The target was a DUF2141 domain-containing protein from Bacteroidota.

Target sequence: MKKISFILVFLLSFGIIAHSQSITFNITGIQKAIGRIHLGFFTNEKDYKIEKPTINKYISKKDLKNGKITVRFDDIPAGTYGVCLLDDENENGKMDYSFFIPQEGFGFSNYYHKGMSKPKFDSFKFDLDSGVHKVVEIKIRYM

Starting nanobody, numbered sequentially rather than by an antibody scheme: EVQLVESGGGLVQAGGSLRLSCVASGITLDSIFMAWYRQPPGNERDWVATIFLFMLFYADSVKGRFTVSRDNAKNTLYLQMNSLEPEDTATYYCWDGSSKIWGQGTLVTVSS

Folding the sequences together gives this model.
Amino acid sequence: MKKISFILVFLLSFGIIAHSQSITFNITGIQKAIGRIHLGFFTNEKDYKIEKPTINKYISKKDLKNGKITVRFDDIPAGTYGVCLLDDENENGKMDYSFFIPQEGFGFSNYYHKGMSKPKFDSFKFDLDSGVHKVVEIKIRYM
Amino acid sequence: EVQLVESGGGLVQAGGSLRLSCVASGITLDSIFMAWYRQPPGNERDWVATIFLFMLFYADSVKGRFTVSRDNAKNTLYLQMNSLEPEDTATYYCWDGSSKIWGQGTLVTVSS
Repeated sequence: MKKISFILVFLLSFGIIAHSQSITFNITGIQKAIGRIHLGFFTNEKDYKIEKPTINKYISKKDLKNGKITVRFDDIPAGTYGVCLLDDENENGKMDYSFFIPQEGFGFSNYYHKGMSKPKFDSFKFDLDSGVHKVVEIKIRYM
Repeated sequence: EVQLVESGGGLVQAGGSLRLSCVASGITLDSIFMAWYRQPPGNERDWVATIFLFMLFYADSVKGRFTVSRDNAKNTLYLQMNSLEPEDTATYYCWDGSSKIWGQGTLVTVSS
């Protein structure tokens, strides 16, 4: 009884300091070590359709190995998300081309999209429940 | 038939604003990327702005003055043009990355 109560108090103290849920992204298919990865988090279909992400994360390519990067976030609130990825090789948000297809890679959480139209939010959404460690796969597609 | 139709062009004084619209028919405006281009009189067609997923890209000459956006419910791509300058005088075209189709263009004339 007393040992269980002491452990519970100690665990609650760590729970207050640490975020209880986390996401690990396994990002694959990265062609070049230049630029950075931009993750846009959408919480609903409406914000997705107007291209207004709620959370934006930027990932350095310093740890790129064999076209793969793994990254963990501990600061994402619990909720429903759909995550879009852009491989921003220019880092200044500038596209260097005339009217050609962009050279940037893109991807979606747990969903490899093959079409030219944006997928529906339901195709790549996932839940991040409180206290859960979620693993999300994103395979980058280049046009 | 798939069509893109631009509108909102016209004559405006320097420092003014215009909002261009590009309305799609025969397709839904949910392409991975769409763009605005412009063709000044006697010159080549130049890139202006792109929407690529959730990212917006601009030519240096328009950055801070122009804003591209999309309203999927209205099947419309927009270009808000503020602080217009005479060198912005051009025919403006929208381009759809999925269908690879151009609009017919809308003329913008900026007078000094």

Every structure and binding effect described here was a computational prediction, not a measurement.

The first trial changed the binder's Thr50 to Pro and Phe57 to Trp, both in CDR2. Thr50 had touched the target's Met95 and hydrogen-bonded to its Tyr97, while Phe57 lay against its Leu86, Gly93, Lys94 and Met95. For this variant, predicted binding strength grew, and it became the working design. Pro50 lost the hydrogen bond and Trp57 only grazed Leu86, so their own contacts did not explain the gain.

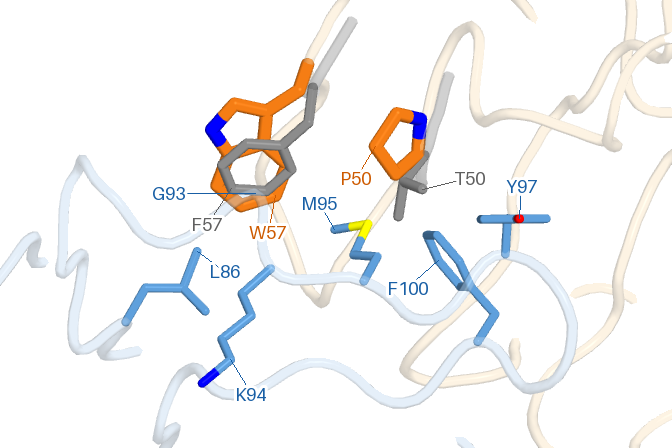
Thr50 to Pro and Phe57 to Trp near target Leu86, Met95 and Tyr97, with old side chains gray, new ones orange and target residues blue. Only one of the repeated predictions is pictured each time, with dashes for its possible hydrogen bonds; the text goes by what most predictions agree on, which may be fewer bonds.

Next came Phe52 to Ser and Leu53 to Ile. These CDR2 residues had covered a hydrophobic patch including the target's Leu86, Phe106 and Phe108. The pair made a likely far poorer binder than the working design. No reliable pose emerged, perhaps because small, polar serine could not replace the ring.

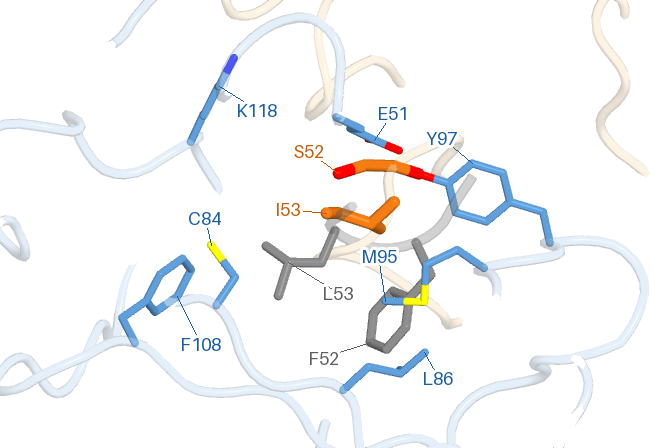
Phe52 to Ser and Leu53 to Ile near target Leu86, Tyr97 and Phe108.

The third trial changed Ser98 to Ala in CDR3, where serine rested against the target's Met116. The complex was likely no different in strength, and the mutation was not kept. Alanine held the same contact, suggesting the hydroxyl was dispensable.

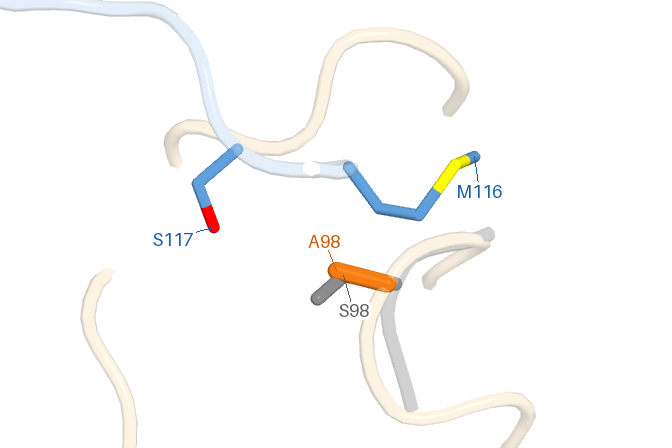
Ser98 to Ala near target Met116 and Ser117.

Then came Ser31 to Lys, in CDR1, with Ser98 to Gln. Ser31 had only brushed the target's loop from Met116 to Lys118, and Ser98 touched Met116. In predicted binding, this was a step backward. Lys31 hydrogen-bonded to Ser117 and Gln98 still met Met116, but the binder's Ile32 lost the target's Met143. The longer side chains may have nudged CDR1 aside.

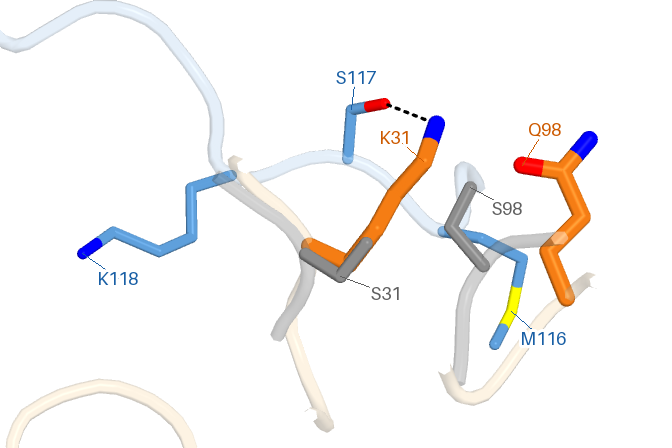
Ser31 to Lys and Ser98 to Gln near target Met116, Ser117 and Lys118.

The fifth trial changed Asp30 to Gln in CDR1. Aspartate had shared a backbone hydrogen bond with the target's Lys118. Predicted binding strengthened, and Gln30 joined the working design. It kept that bond and added hydrogen bonds to Lys118 and the backbone of Lys49, probably because the longer amide could span both.

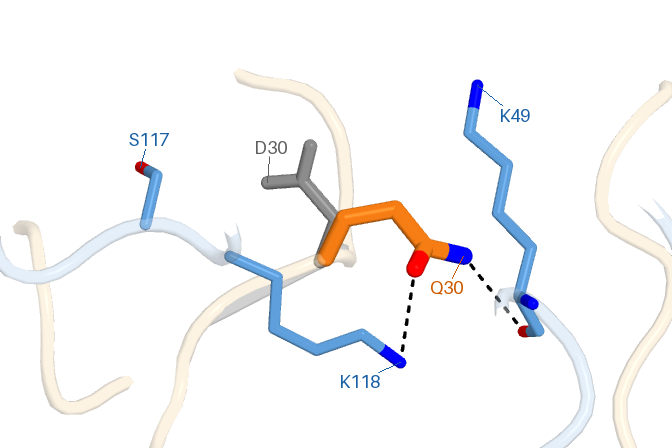
Asp30 to Gln near target Lys49 and Lys118.

Leu53 to Ile was then paired with Phe54 to Thr. Leu53 had touched the target's Cys84 and Phe108, and Phe54 sat against its strands at His38, Gly40, Phe42 and Cys84 through Leu86. This was likely a far poorer binder. It could not be placed with confidence, and threonine was plausibly too small for that surface.

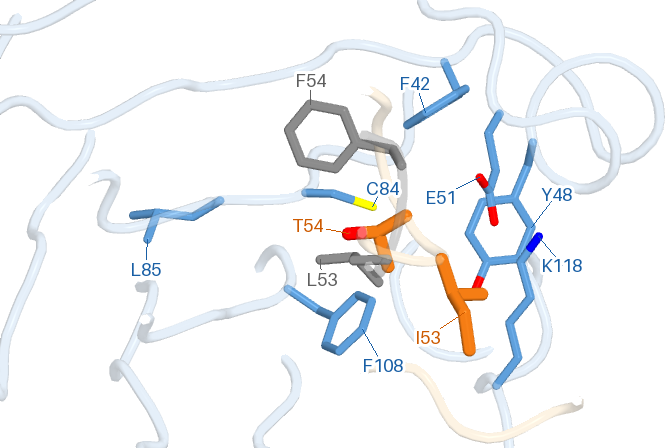
Leu53 to Ile and Phe54 to Thr near target Phe42, Cys84 and Phe108.

The seventh trial combined Trp57 to Gln with Ser99 to Arg. Trp57 by now lay along the target's Gly93 to Met95, hydrogen-bonding to the Gly93 backbone, while Ser99 in CDR3 had no steady partner. The complex was likely tighter, and both mutations were carried forward. Gln57 hydrogen-bonded to the target's Tyr97, and Arg99 reached Met116 and hydrogen-bonded to Ser117. Long polar side chains seemed to suit these loops, though either could have supplied the gain.

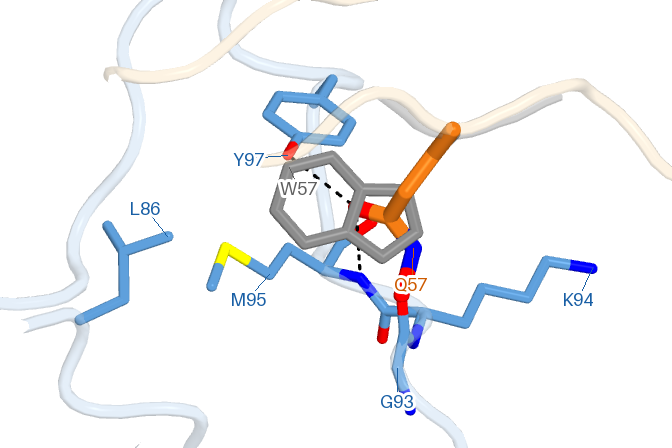
Trp57 to Gln near target Gly93, Met95 and Tyr97.

Next were Phe54 to Trp and Trp95 to Arg. Phe54 occupied its site by the target's Phe42 and Leu86, while Trp95 in CDR3 lay against the target's Phe100 and hydrogen-bonded to its backbone. Binding was predicted to take a step back, so neither was kept. Trp54 spread to Leu39, Glu51 and Pro53, but Arg95 lost the hydrogen bond. That loss, or crowding by the larger ring, may have been responsible.

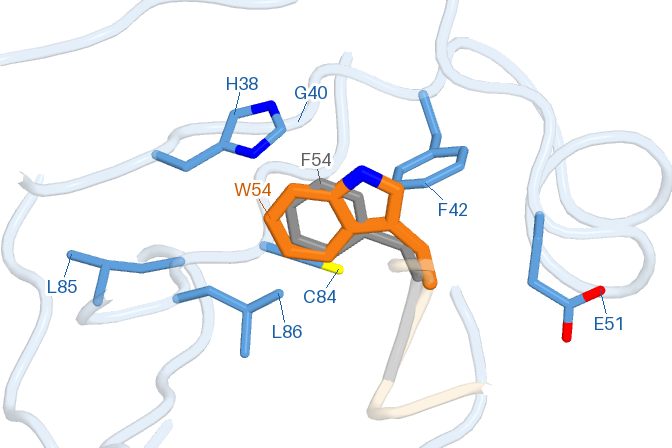
Phe54 to Trp near target His38, Phe42 and Leu86.

The ninth trial made Pro50 to Asp and Phe52 to Leu. Both had touched the target's Tyr97, and Phe52 also met Leu86, Met95, Pro102, Glu104 and Phe106. Predicted binding strength shrank sharply. Asp50 scarcely reached Tyr97, and Leu52 retained only Leu86 and Glu104. A charge and a smaller side chain probably suited this largely nonpolar patch poorly.

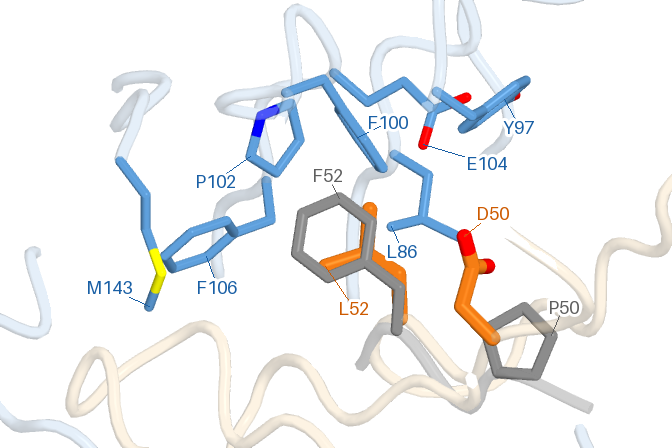
Pro50 to Asp and Phe52 to Leu near target Leu86, Tyr97 and Phe106.

Ile32 to Val followed, with Phe54 to Ala. Ile32 in CDR1 had touched the target's Phe106, Ser117 and Lys118 and bonded backbone to backbone with Met116, while Phe54 covered the strands. The outcome was likely a much weaker binder, with no dependable pose. Both mutations removed hydrophobic bulk, presumably leaving gaps.

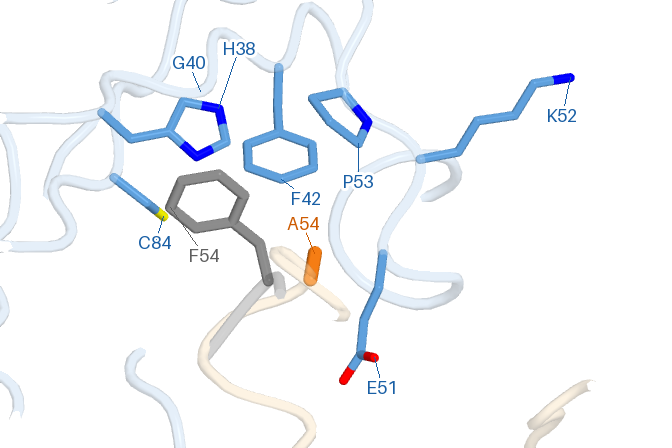
Phe54 to Ala near target His38, Gly40 and Phe42.

The eleventh trial changed Gln30 to Trp and Phe52 to Trp. Gln30 had bridged the target's Lys49 and Lys118, and Phe52 sat between Leu86 and Phe106. The complex was likely looser than with the working design. Trp30 touched Tyr48 and both lysines but kept only the backbone bond to Lys118, and Trp52 traded Glu104 for Met143. Extra bulk apparently did not make up for the lost hydrogen bonds.

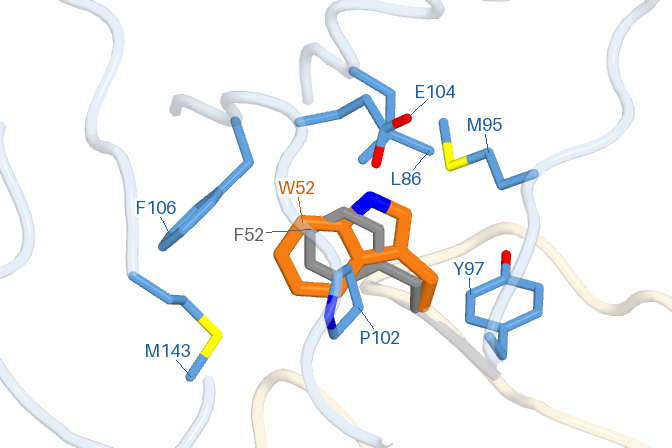
Phe52 to Trp near target Leu86, Phe106 and Met143.

Then came Ser31 to Leu with Leu53 to Ile. Ser31 had skimmed the target's Met116 loop, and Leu53 touched Cys84, Leu86, Phe106, Phe108 and Lys118. In predicted binding, this was a large step backward. Leu31 gained nothing, Ile53 lost Leu86, and the binder's Gln57 lost its bond to Tyr97. Isoleucine's branching near the backbone may have fitted badly, though it was never tested alone.

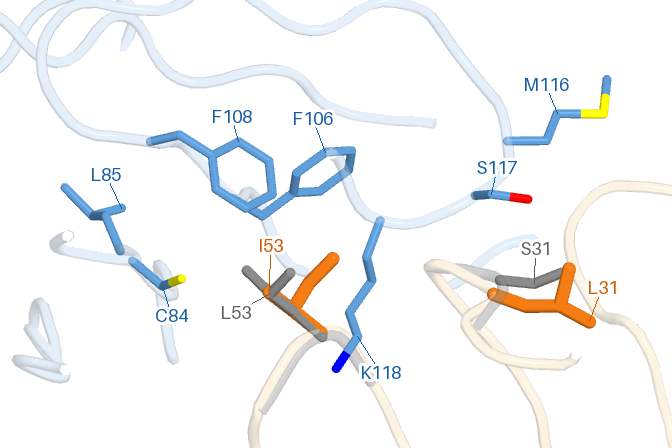
Ser31 to Leu and Leu53 to Ile near target Cys84, Phe108 and Lys118.

The thirteenth trial paired Phe33 to Tyr with Ser98 to Ala. Phe33 in CDR1 had met the target's Tyr97, Pro102 and Met143, and Ser98 now hydrogen-bonded to the Met116 backbone. Predicted binding strength persisted, and the working design stayed. Tyr33 exchanged Met143 for Phe100, and Ala98 touched Met116 without the bond. Keeping an aromatic ring and a small side chain seemed to suffice.

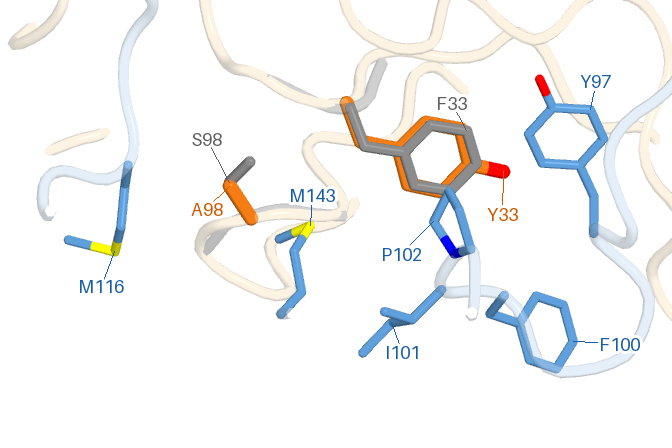
Phe33 to Tyr and Ser98 to Ala near target Tyr97, Pro102 and Met116.

Next were Leu53 to Asn and Phe54 to Gln, where both old residues had lain against the target's Cys84 and Leu86. They made a likely poorer binder. The pose shifted, with Asn53 hydrogen-bonding to the backbones of Leu85 and Gly107 and Gln54 moving toward Tyr48 and Glu51. Those bonds may have partly offset the lost hydrophobic contact.

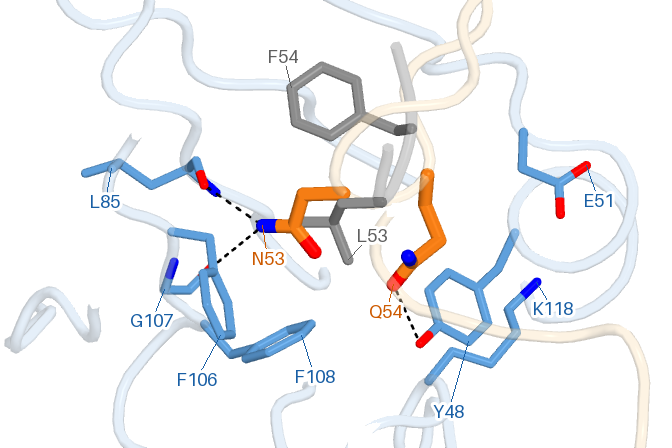
Leu53 to Asn and Phe54 to Gln near target Tyr48, Leu85 and Gly107.

The fifteenth trial made Phe33 to Leu and Pro50 to Tyr, at positions that both touched the target's Tyr97. The complex was likely far looser. Both new residues met Ile101 instead, and the binder's Tyr37 lost its hold on Tyr97 and Phe100, suggesting that this target loop had been displaced.

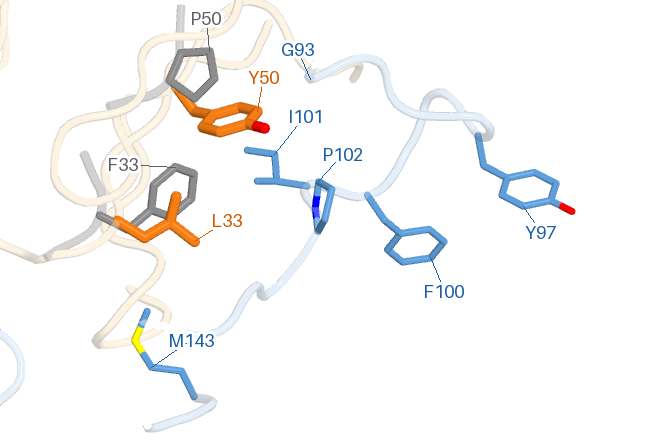
Phe33 to Leu and Pro50 to Tyr near target Tyr97, Phe100 and Ile101.

Ser31 to Asn was then combined with Leu53 to Pro. Ser31 had been at the fringe of the target's Met116 loop, and Leu53 against its Phe106 and Phe108. Predicted binding took a large step backward, and no trustworthy pose was found. Proline may have distorted CDR2 while removing leucine's reach.

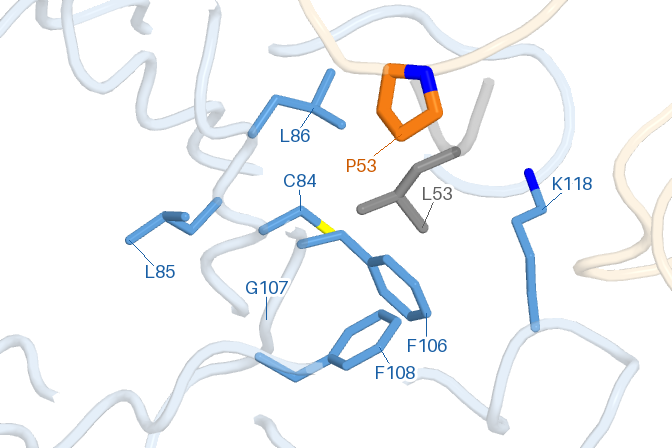
Leu53 to Pro, overlaid on the earlier design's pose, near target Cys84, Phe106 and Phe108.

The seventeenth trial changed Gln30 to Glu and Trp95 to Glu. Gln30 had hydrogen-bonded to the target's Lys49 and Lys118, and Trp95 to the backbone of its Phe100. Predicted binding strength fell steeply. Glu30 formed a salt bridge with Lys49 but kept only the backbone bond to Lys118, and Glu95 hardly reached Phe100. The salt bridge apparently could not repay those losses.

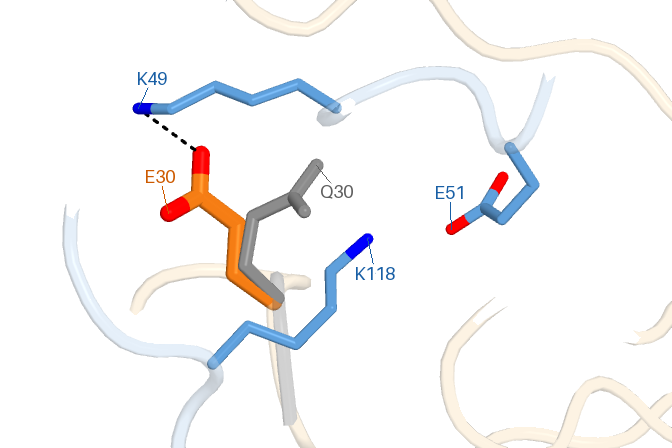
Gln30 to Glu near target Lys49, Glu51 and Lys118.

The best design overall came from the seventh trial. It carried Gln30, Pro50, Gln57 and Arg99, and was predicted to bind far better than the starting nanobody, with a confidently modelled interface.

Final sequence: EVQLVESGGGLVQAGGSLRLSCVASGITLQSIFMAWYRQPPGNERDWVAPIFLFMLQYADSVKGRFTVSRDNAKNTLYLQMNSLEPEDTATYYCWDGSRKIWGQGTLVTVSS

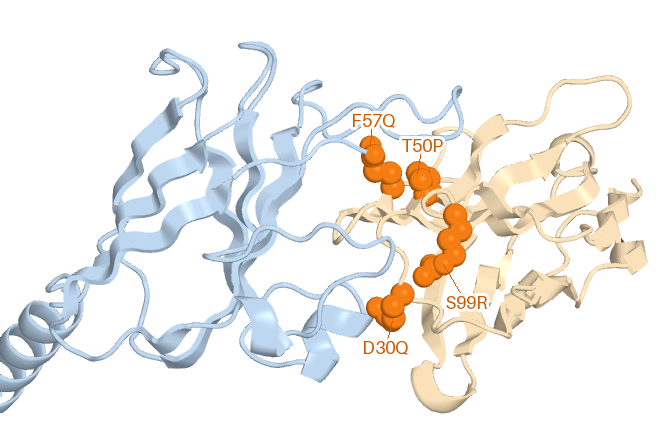
The final complex, with the target pale blue, the binder pale orange and side chains that differ from the start as orange spheres.

For this target, the predictions favored a hydrophobic CDR2 core, with the binder's Phe52, Leu53 and Phe54 covering the target's Phe42, Cys84, Leu86, Phe106 and Phe108. Beside it, they favored binder Ile32, an aromatic ring at 33, Pro50 against the target's Tyr97, and Trp95 against its Phe100. Around the edge, they favored long hydrogen-bonding side chains: Gln30 toward the target's Lys49 and Lys118, the only gain isolated, and Gln57 with Arg99 toward its Tyr97 and Ser117. Serine or alanine served at binder position 98.

The predictions disfavored shrinking or enlarging the core rings, putting polar residues in the core, and replacing Leu53, even with isoleucine. Larger residues at 31, aspartate or tyrosine at 50, and charges at 95 also appeared only in variants predicted to be weaker. All of those changes came in pairs, so the blame on any single one remained an inference.